Side-chain substitutions in a minibinder against a bacterial Rieske protein

Target, a bacterial Rieske (2Fe-2S) protein: MQMLQTSSSPMRVKLCTLDQAPQPGKGAAVRSEDGRHWALFNVDGTFHLCEDRCPHMDCPIHDGIVHRGVVTCMWHQWQFDLATGECLLSEHIRLTKHPTSIDNGIIYANLP

Starting binder, 79 residues: RTFLEYILEEYGEVKENGSPRLRRLFRRYMRRFNRQMRLAREIKEDPNPSEEKWEKLERSLRRLNRAEDRFFREVEREQ

This is the structural model for those sequences.
């Protein structure tokens, strides 16, 4: 007999270990085990993940300066709220964010 | 290419050949952009920037955004 199970769970993809993660107040480029490139930010121990691409000019966002949960892009100086992904200058532009989880000292991206 | 390189490629002729108003707005925009970049680099290179430095960066960014808006509105108006 086969148990009916719906397997629509989000996919978890390994990003990095906690030892490799950015320190509080910093961001880093992270390559997940499936080869994709991300920007991972640490805001007071909370990790925020987005695509490593500023929506304005398609430049990296991982090296942006972070203050009070806001990242400032070093290329064009636009600012984004890391919790929501929203641009502080335009309600129509946002970072593409995904949730994270931590399991056994490993940080995962939770992808749809 | 950098954002500055993009702006100079697309609008660099304004500096020499734009209307007097458009030239003035472009110069102000470029001055504020250059100041913003200096402040941002100073913060990036500082391991523990003071709140005063952060406040200066925020004020500079607001002025840059206004200068940018005024310049691009004038570009659009003159087209």
């Amino acid at each position: 007999m086969q148990m009916l199970q719906t397997s629509s769970s989000p996919m978890r993809v390994k990003l990095c270990t906690l030892d490799q993660a950015p320190q509080p107040g910093k961001g880093a480029a992270v390559r997940s085990e499936d080869g994709r490139h991300w920007a991972l930010f640490n805001v007071d121990g909370t990790f925020h993940l987005c695509e490593d691409r500023c929506p304005h000019m398609d430049c990296p966002i991982h090296d942006g300066i972070v203050h009070r949960g806001v990242v400032t892009c070093m290329w064009h100086q636009w600012q984004f709220d890391l919790a929501t992904g929203e641009c502080l200058l335009s309600e129509h532009i946002r970072l593409t964010k995904h949730p994270t989880s931590i399991d056994n000292g490993i940080i995962y991206a939770n992808l749809p | 290419r950098t954002f500055l390189e993009y702006i100079l490629e697309e609008y660099g002729e304004v500096k020499e050949n734009g209307s007097p108003r458009l030239r003035r707005l472009f110069r102000r925009y470029m001055r504020r952009f250059n100041r913003q970049m200096r402040l941002a680099r100073e913060i990036k290179e500082d391991p523990n920037p003071s709140e005063e430095k952060w406040e200066k960066l925020e004020r500079s960014l607001r002025r840059l955004n206004r200068a940018e808006d005024r310049f691009f509105r004038e570009v659009e108006r003159e087209q």

The site comprised the target's strand residues I65, V66, H67, T72, Q77, W78 and Q79, and its loop residues M57, D63, R68, M74, W75, H76 and L89. The binder faced it with three helices. Every structure here, and every gain, loss or tie, came from computation and not from measurement. Each round was compared with the parent, meaning the best design up to that point.

Round 1 made Q36->N in binder helix 2, where the glutamine lay against target Q77 and hydrogen-bonded to it. Predicted affinity was far lower, and the binder had no reliable placement. Asparagine has the same amide on a chain one carbon shorter, so it probably could not reach its partner.

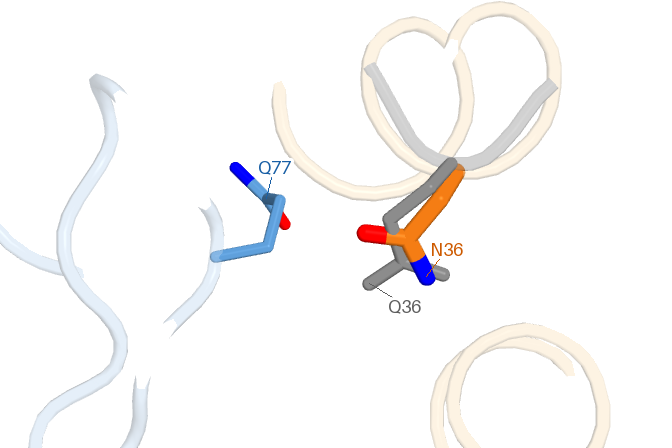
Q36->N beside target Q77, with the old side chain in gray, the new one in orange and target residues in blue. Here and below, any dashes link polar atoms that lie close in one sampled model; only those that persist from model to model count as bonds in the text.

Round 2 tried A40->L, replacing a helix 2 alanine that rested on target M74. Computed binding went down sharply, with no convincing complex. The helix likely sat too close to the target there to admit a branched side chain.

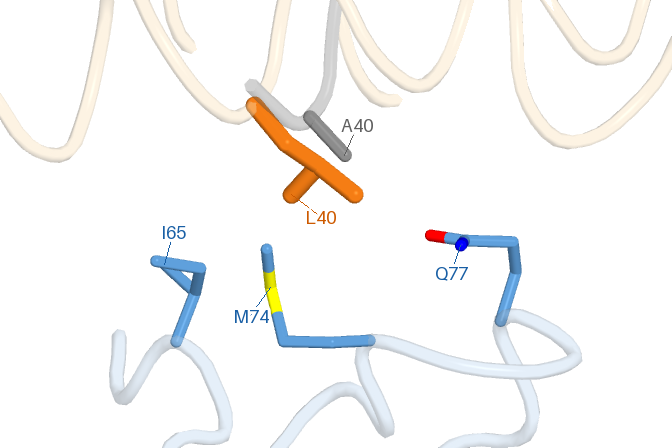
A40->L with target I65, M74 and Q77.

In round 3 the substitution was K44->M. This helix 2 lysine touched target D63, I65 and M74 and hydrogen-bonded to the D63 backbone. By the model, the variant was much less likely to bind, and its pose was uncertain. Methionine keeps a long, greasy chain but cannot donate a hydrogen bond, which suggested that the polar tip mattered.

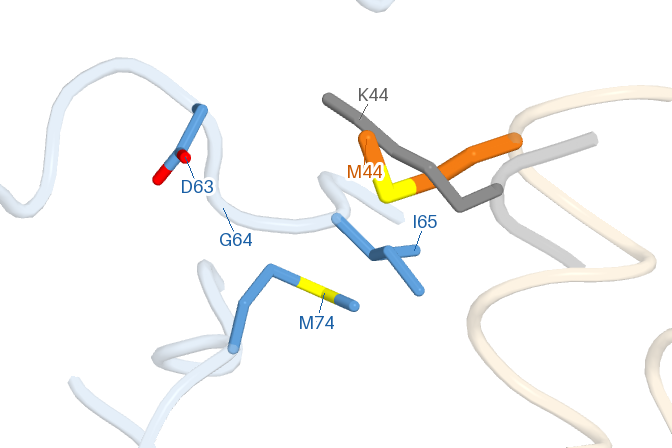
K44->M with target D63, G64, I65 and M74.

Round 4 made M37->L, at a helix 2 position in contact with target Q77. Predicted affinity was about the same, and methionine stayed. Leucine also leaned on Q77, so either nonpolar chain seemed able to do the job.

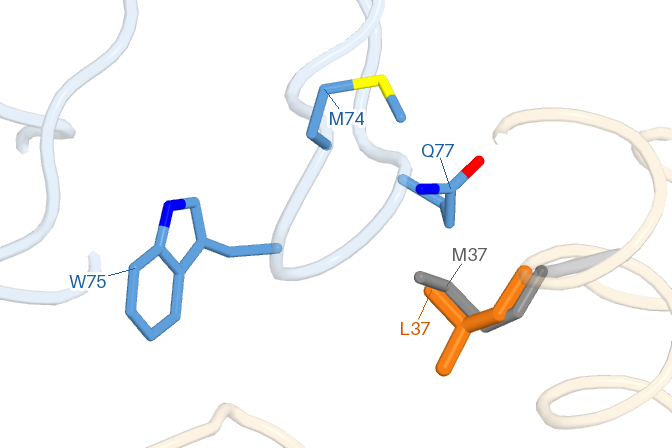
M37->L with target M74, W75 and Q77.

Round 5 tested K44->Q on the lysine that bonded to the target's D63 backbone and lay against D63, I65 and M74. The variant outperformed the parent in silico and replaced it. Glutamine kept the backbone bond and the packing on I65 and M74, though not on D63. Binder F3 gained target W75 and binder W54 gained target V66, while binder T2 and N65 slipped off target W75 and L89, respectively. A donor apparently sufficed without a positive charge, and a neutral one may be easier to bury beside hydrophobic residues.

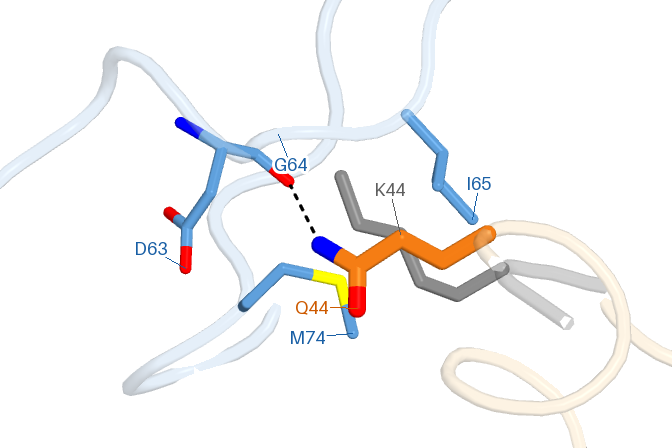
K44->Q with target D63, G64, I65 and M74.

Round 6 made Y6->F in helix 1, where the tyrosine contacted target M57 and W75. Computed binding was essentially unchanged, so tyrosine was retained. Phenylalanine touched only M57, implying that the hydroxyl and the W75 contact added little.

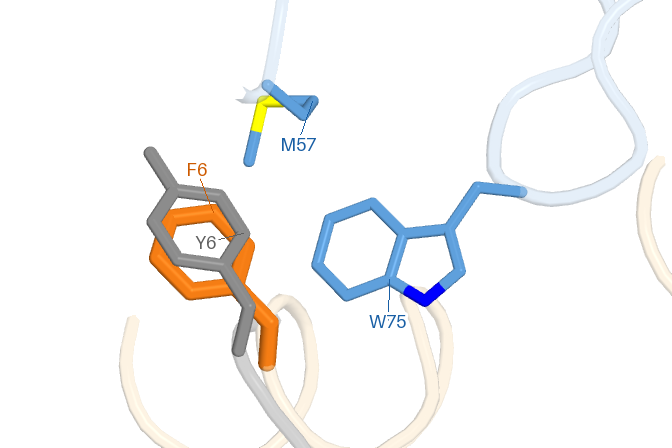
Y6->F with target M57 and W75.

Round 7 introduced L64->Y, at a helix 3 leucine that sat against target Q77. This was computed to be strongly unfavorable. Tyrosine made no lasting contact with the target, and binder L61 lost target Q79, although the backbone of binder D46 picked up a hydrogen bond to target K26. The ring was probably too large for the space and shifted the binder.

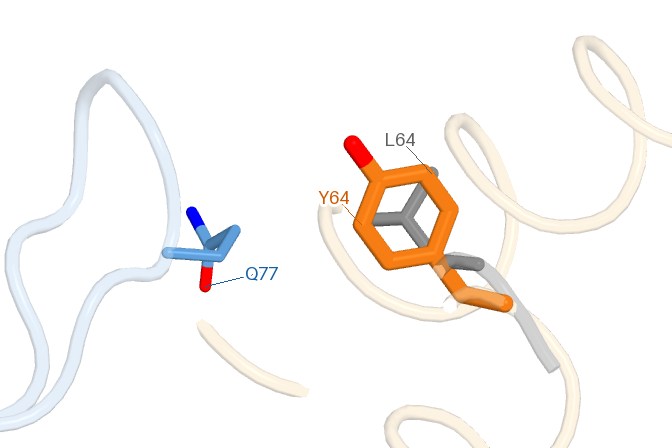
L64->Y beside target Q77.

Round 8 shortened a helix 3 glutamate with E68->D. In the parent it hydrogen-bonded to target H76. Predicted affinity dropped a long way, and no dependable pose emerged. Since the charge was preserved, lost reach was the likely cause.

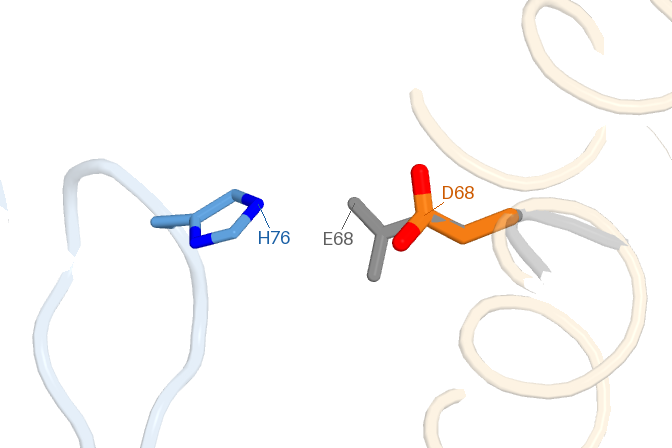
E68->D beside target H76, with the variant laid onto the earlier design's pose.

Round 9 made N65->H in binder helix 3, where the asparagine only grazed target L89. Computed binding went up, and this variant became the parent. Histidine hydrogen-bonded to the backbone of target Q77 and packed against Q79 and L89. Binder F33 also met target H76, and binder E68 now bonded to target W78, while binder W54 lost target V66. The imidazole plausibly spanned a gap, offering both a flat packing face and a nitrogen for the strand's backbone.

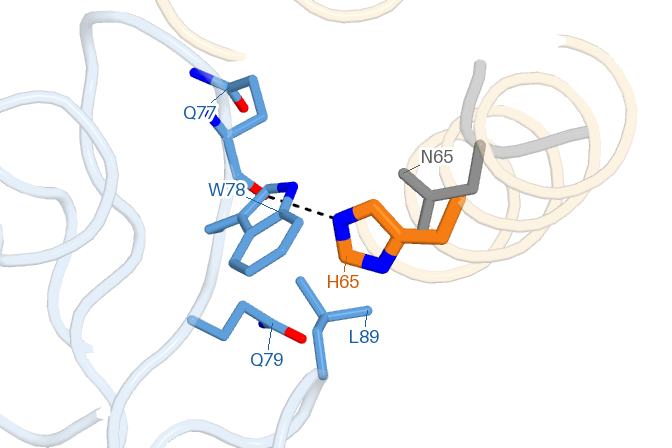
N65->H with target Q77, W78, Q79 and L89.

Round 10 tried L61->E, at a helix 3 leucine lying across target Q77 and Q79. The design became far less likely to bind, by the model, and could not be placed with confidence. Although those glutamines are polar, leucine probably covered their hydrocarbon stems, where a carboxylate would shed water with little compensation.

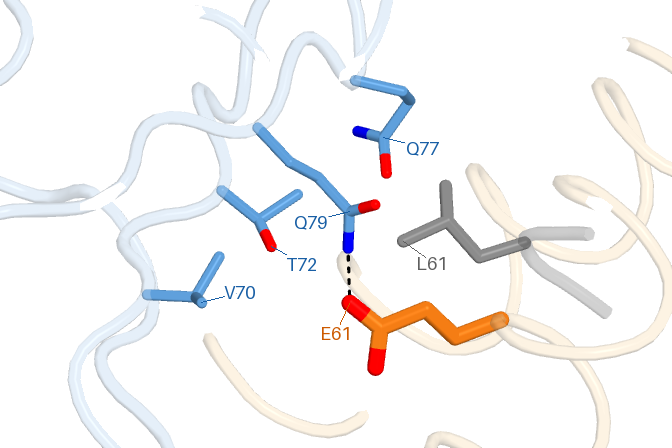
L61->E with target V70, T72, Q77 and Q79.

Round 11 applied A40->L to the parent carrying Q44 and H65, in which the alanine still touched target M74. The variant underperformed badly in silico and had no trustworthy pose. The intervening substitutions had evidently opened no room at this spot.

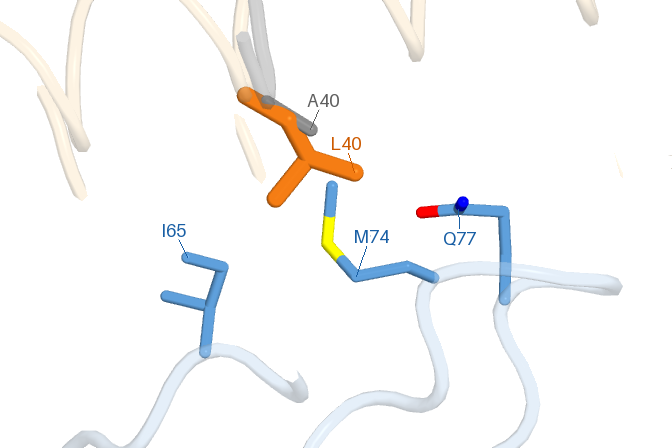
A40->L in the updated parent, with target I65, M74 and Q77.

Round 12 made Q44->E, at the glutamine bonded to the target's D63 backbone and packed against I65 and M74. Predicted affinity fell steeply, leaving the complex ill-defined. Glutamate has nearly the same shape, but it cannot donate to a backbone carbonyl and would bring a negative charge near D63. The lysine, methionine, glutamine and glutamate results together pointed to a need for a donor.

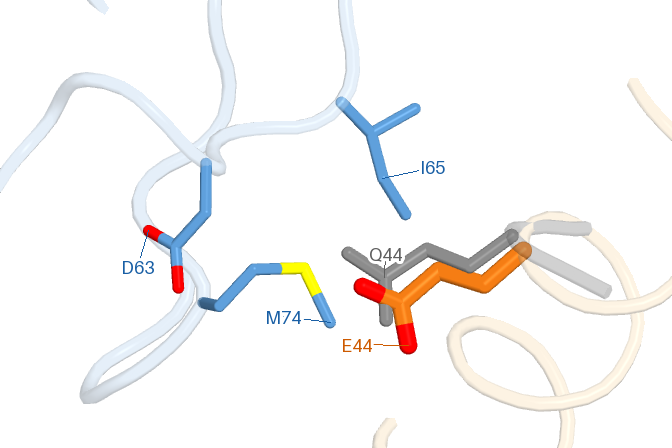
Q44->E with target D63, I65 and M74.

In round 13, E68->Q replaced the binder glutamate that touched and hydrogen-bonded to target W78. The substitution was computed to be highly unfavorable. Glutamine only brushed W78, and binder F33 lost target H76. With length preserved, the carboxylate seemed to matter too, perhaps as the stronger hydrogen-bond acceptor.

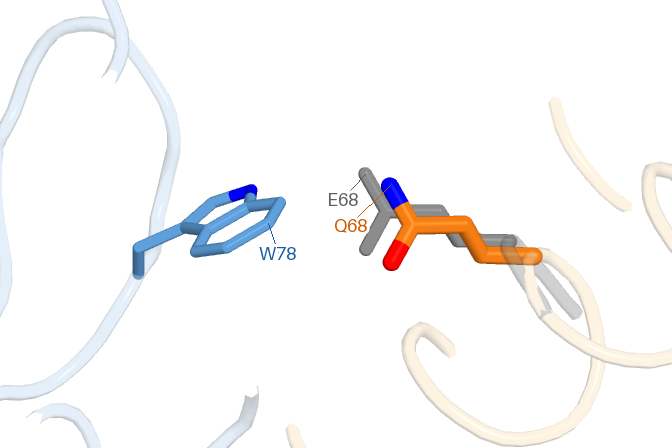
E68->Q beside target W78.

Round 14 made E58->F in helix 3, where the glutamate had only marginal contact with target H67 and R68. Computed binding went down. The ring did settle on H67, and binder L57 reached target I65, so the contacts did not explain the decline. Removing a negative charge near the target's arginine may have contributed.

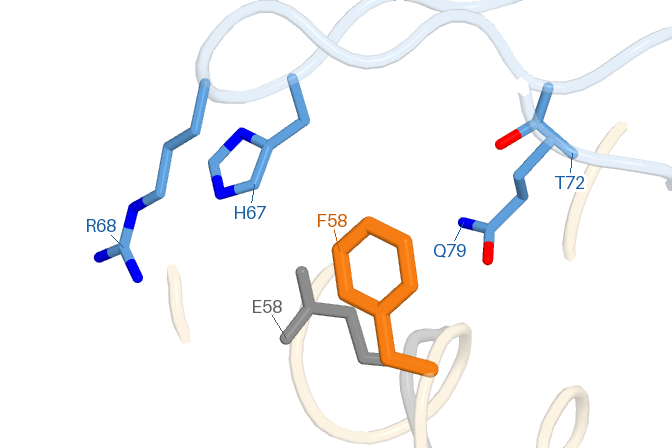
E58->F with target H67, R68, T72 and Q79.

Round 15 tested L57->Y, at a helix 3 leucine with no consistent contact on the target. Predicted affinity was higher, and the tyrosine was carried forward. It packed against target I65 and hydrogen-bonded to target T72, while neighboring binder E58 formed a hydrogen bond to target H67. Tyrosine likely bridged a distance that leucine could not, with a ring for the isoleucine and a hydroxyl for the threonine.

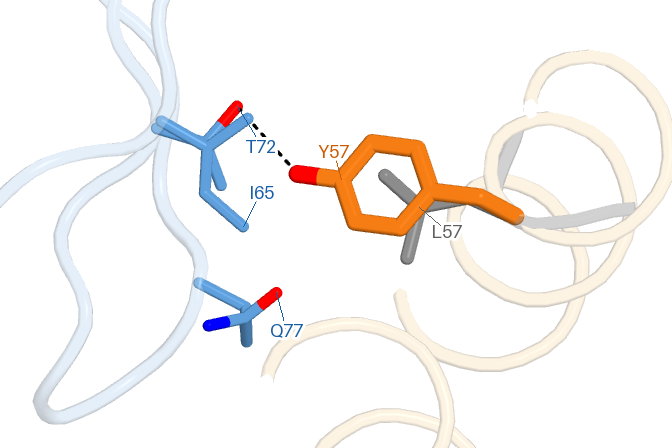
L57->Y with target I65, T72 and Q77.

Round 16 made E68->Q in the parent carrying Y57, whose glutamate still lay against target W78 and bonded to it. The variant underperformed in silico, though less severely than in round 13. Glutamine kept a hydrogen bond to W78 this time but lost the packing. That again fit an amide being a weaker partner here than a full-length carboxylate.

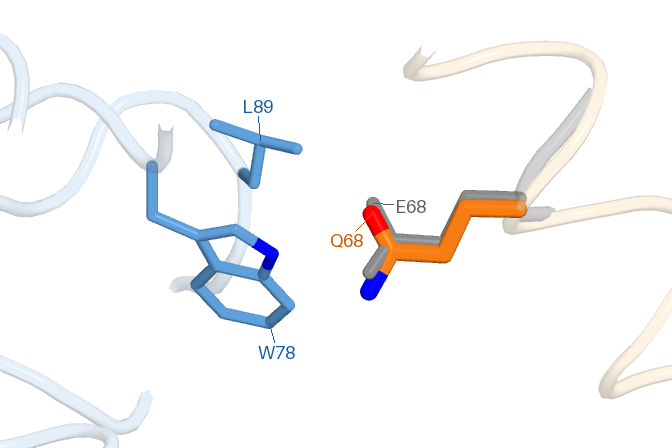
E68->Q with target W78 and L89.

Round 17 tried M37->H, at a methionine that by then touched both target M74 and Q77. By the model, this design was less likely to bind. Histidine kept only Q77, and binder F33 came away from target H76. Given the earlier tie with leucine, the position seemed to prefer an aliphatic chain to a rigid, polar ring.

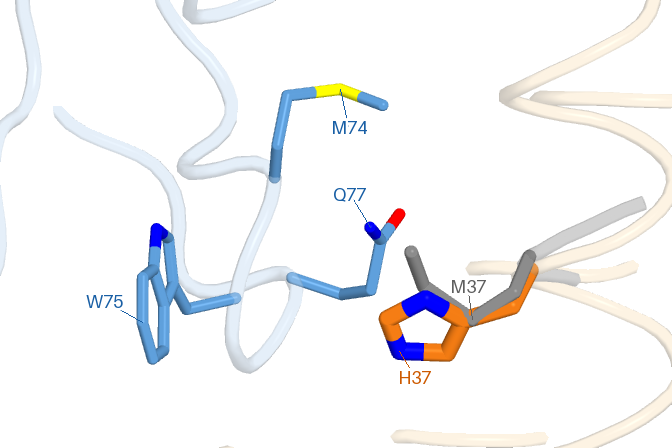
M37->H with target M74, W75 and Q77.

Round 18 made V75->L, at a helix 3 valine that had no stable contact with the target. Computed binding hardly moved, and valine stayed. Leucine made no steady contact either, consistent with a position outside the interface.

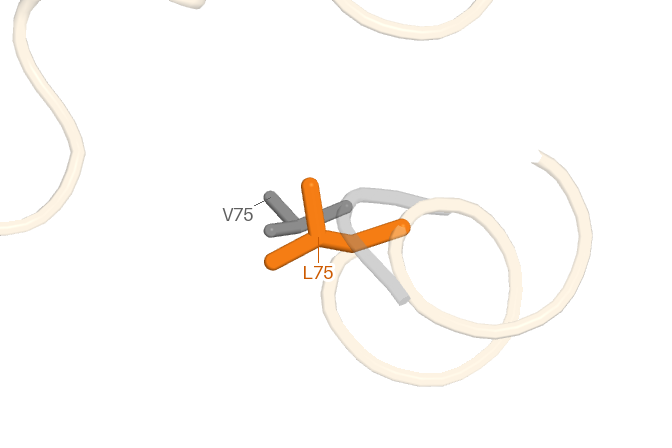
V75->L, with no target residue close enough to be drawn.

The best design overall was the round 15 variant, K44->Q/L57->Y/N65->H. Its predicted affinity was far higher than that of the starting binder, and its interface was modelled with confidence.

Final binder: RTFLEYILEEYGEVKENGSPRLRRLFRRYMRRFNRQMRLAREIQEDPNPSEEKWEKYERSLRRLHRAEDRFFREVEREQ

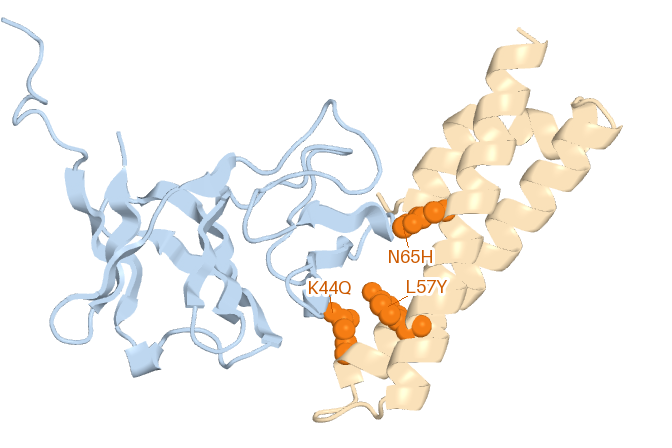
The whole final complex, with the target in pale blue, the binder in pale orange and the side chains that differ from the start as orange spheres.

For this target, the predictions favored a close fit around Q77, with hydrogen bonds on either side. On binder helix 2, that meant a glutamine at 36 long enough to reach target Q77, methionine or leucine at 37, and a small alanine at 40 against target M74. Position 44 did best with a neutral donor for the target's D63 backbone.

On binder helix 3, they favored tyrosine at 57 for target I65 and T72, glutamate at 58 near target H67, and leucines at 61 and 64 over target Q77. Histidine suited 65, where it met the target's Q77 backbone, Q79 and L89, and glutamate suited 68 beside target W78. Binder 6 accepted either tyrosine or phenylalanine against target M57. Binder F3, F33, I43 and W54 supplied further packing but were never varied.

The predictions argued against extra bulk at binder 40 or 64, shorter chains at 36 or 68, a non-donor at 44, a negative charge at 61, a polar ring at 37, and giving up the carboxylate at 58 or 68. Larger side chains were favored at 57 and 65, where the old residue made little or no contact and the new one added both packing and a hydrogen bond.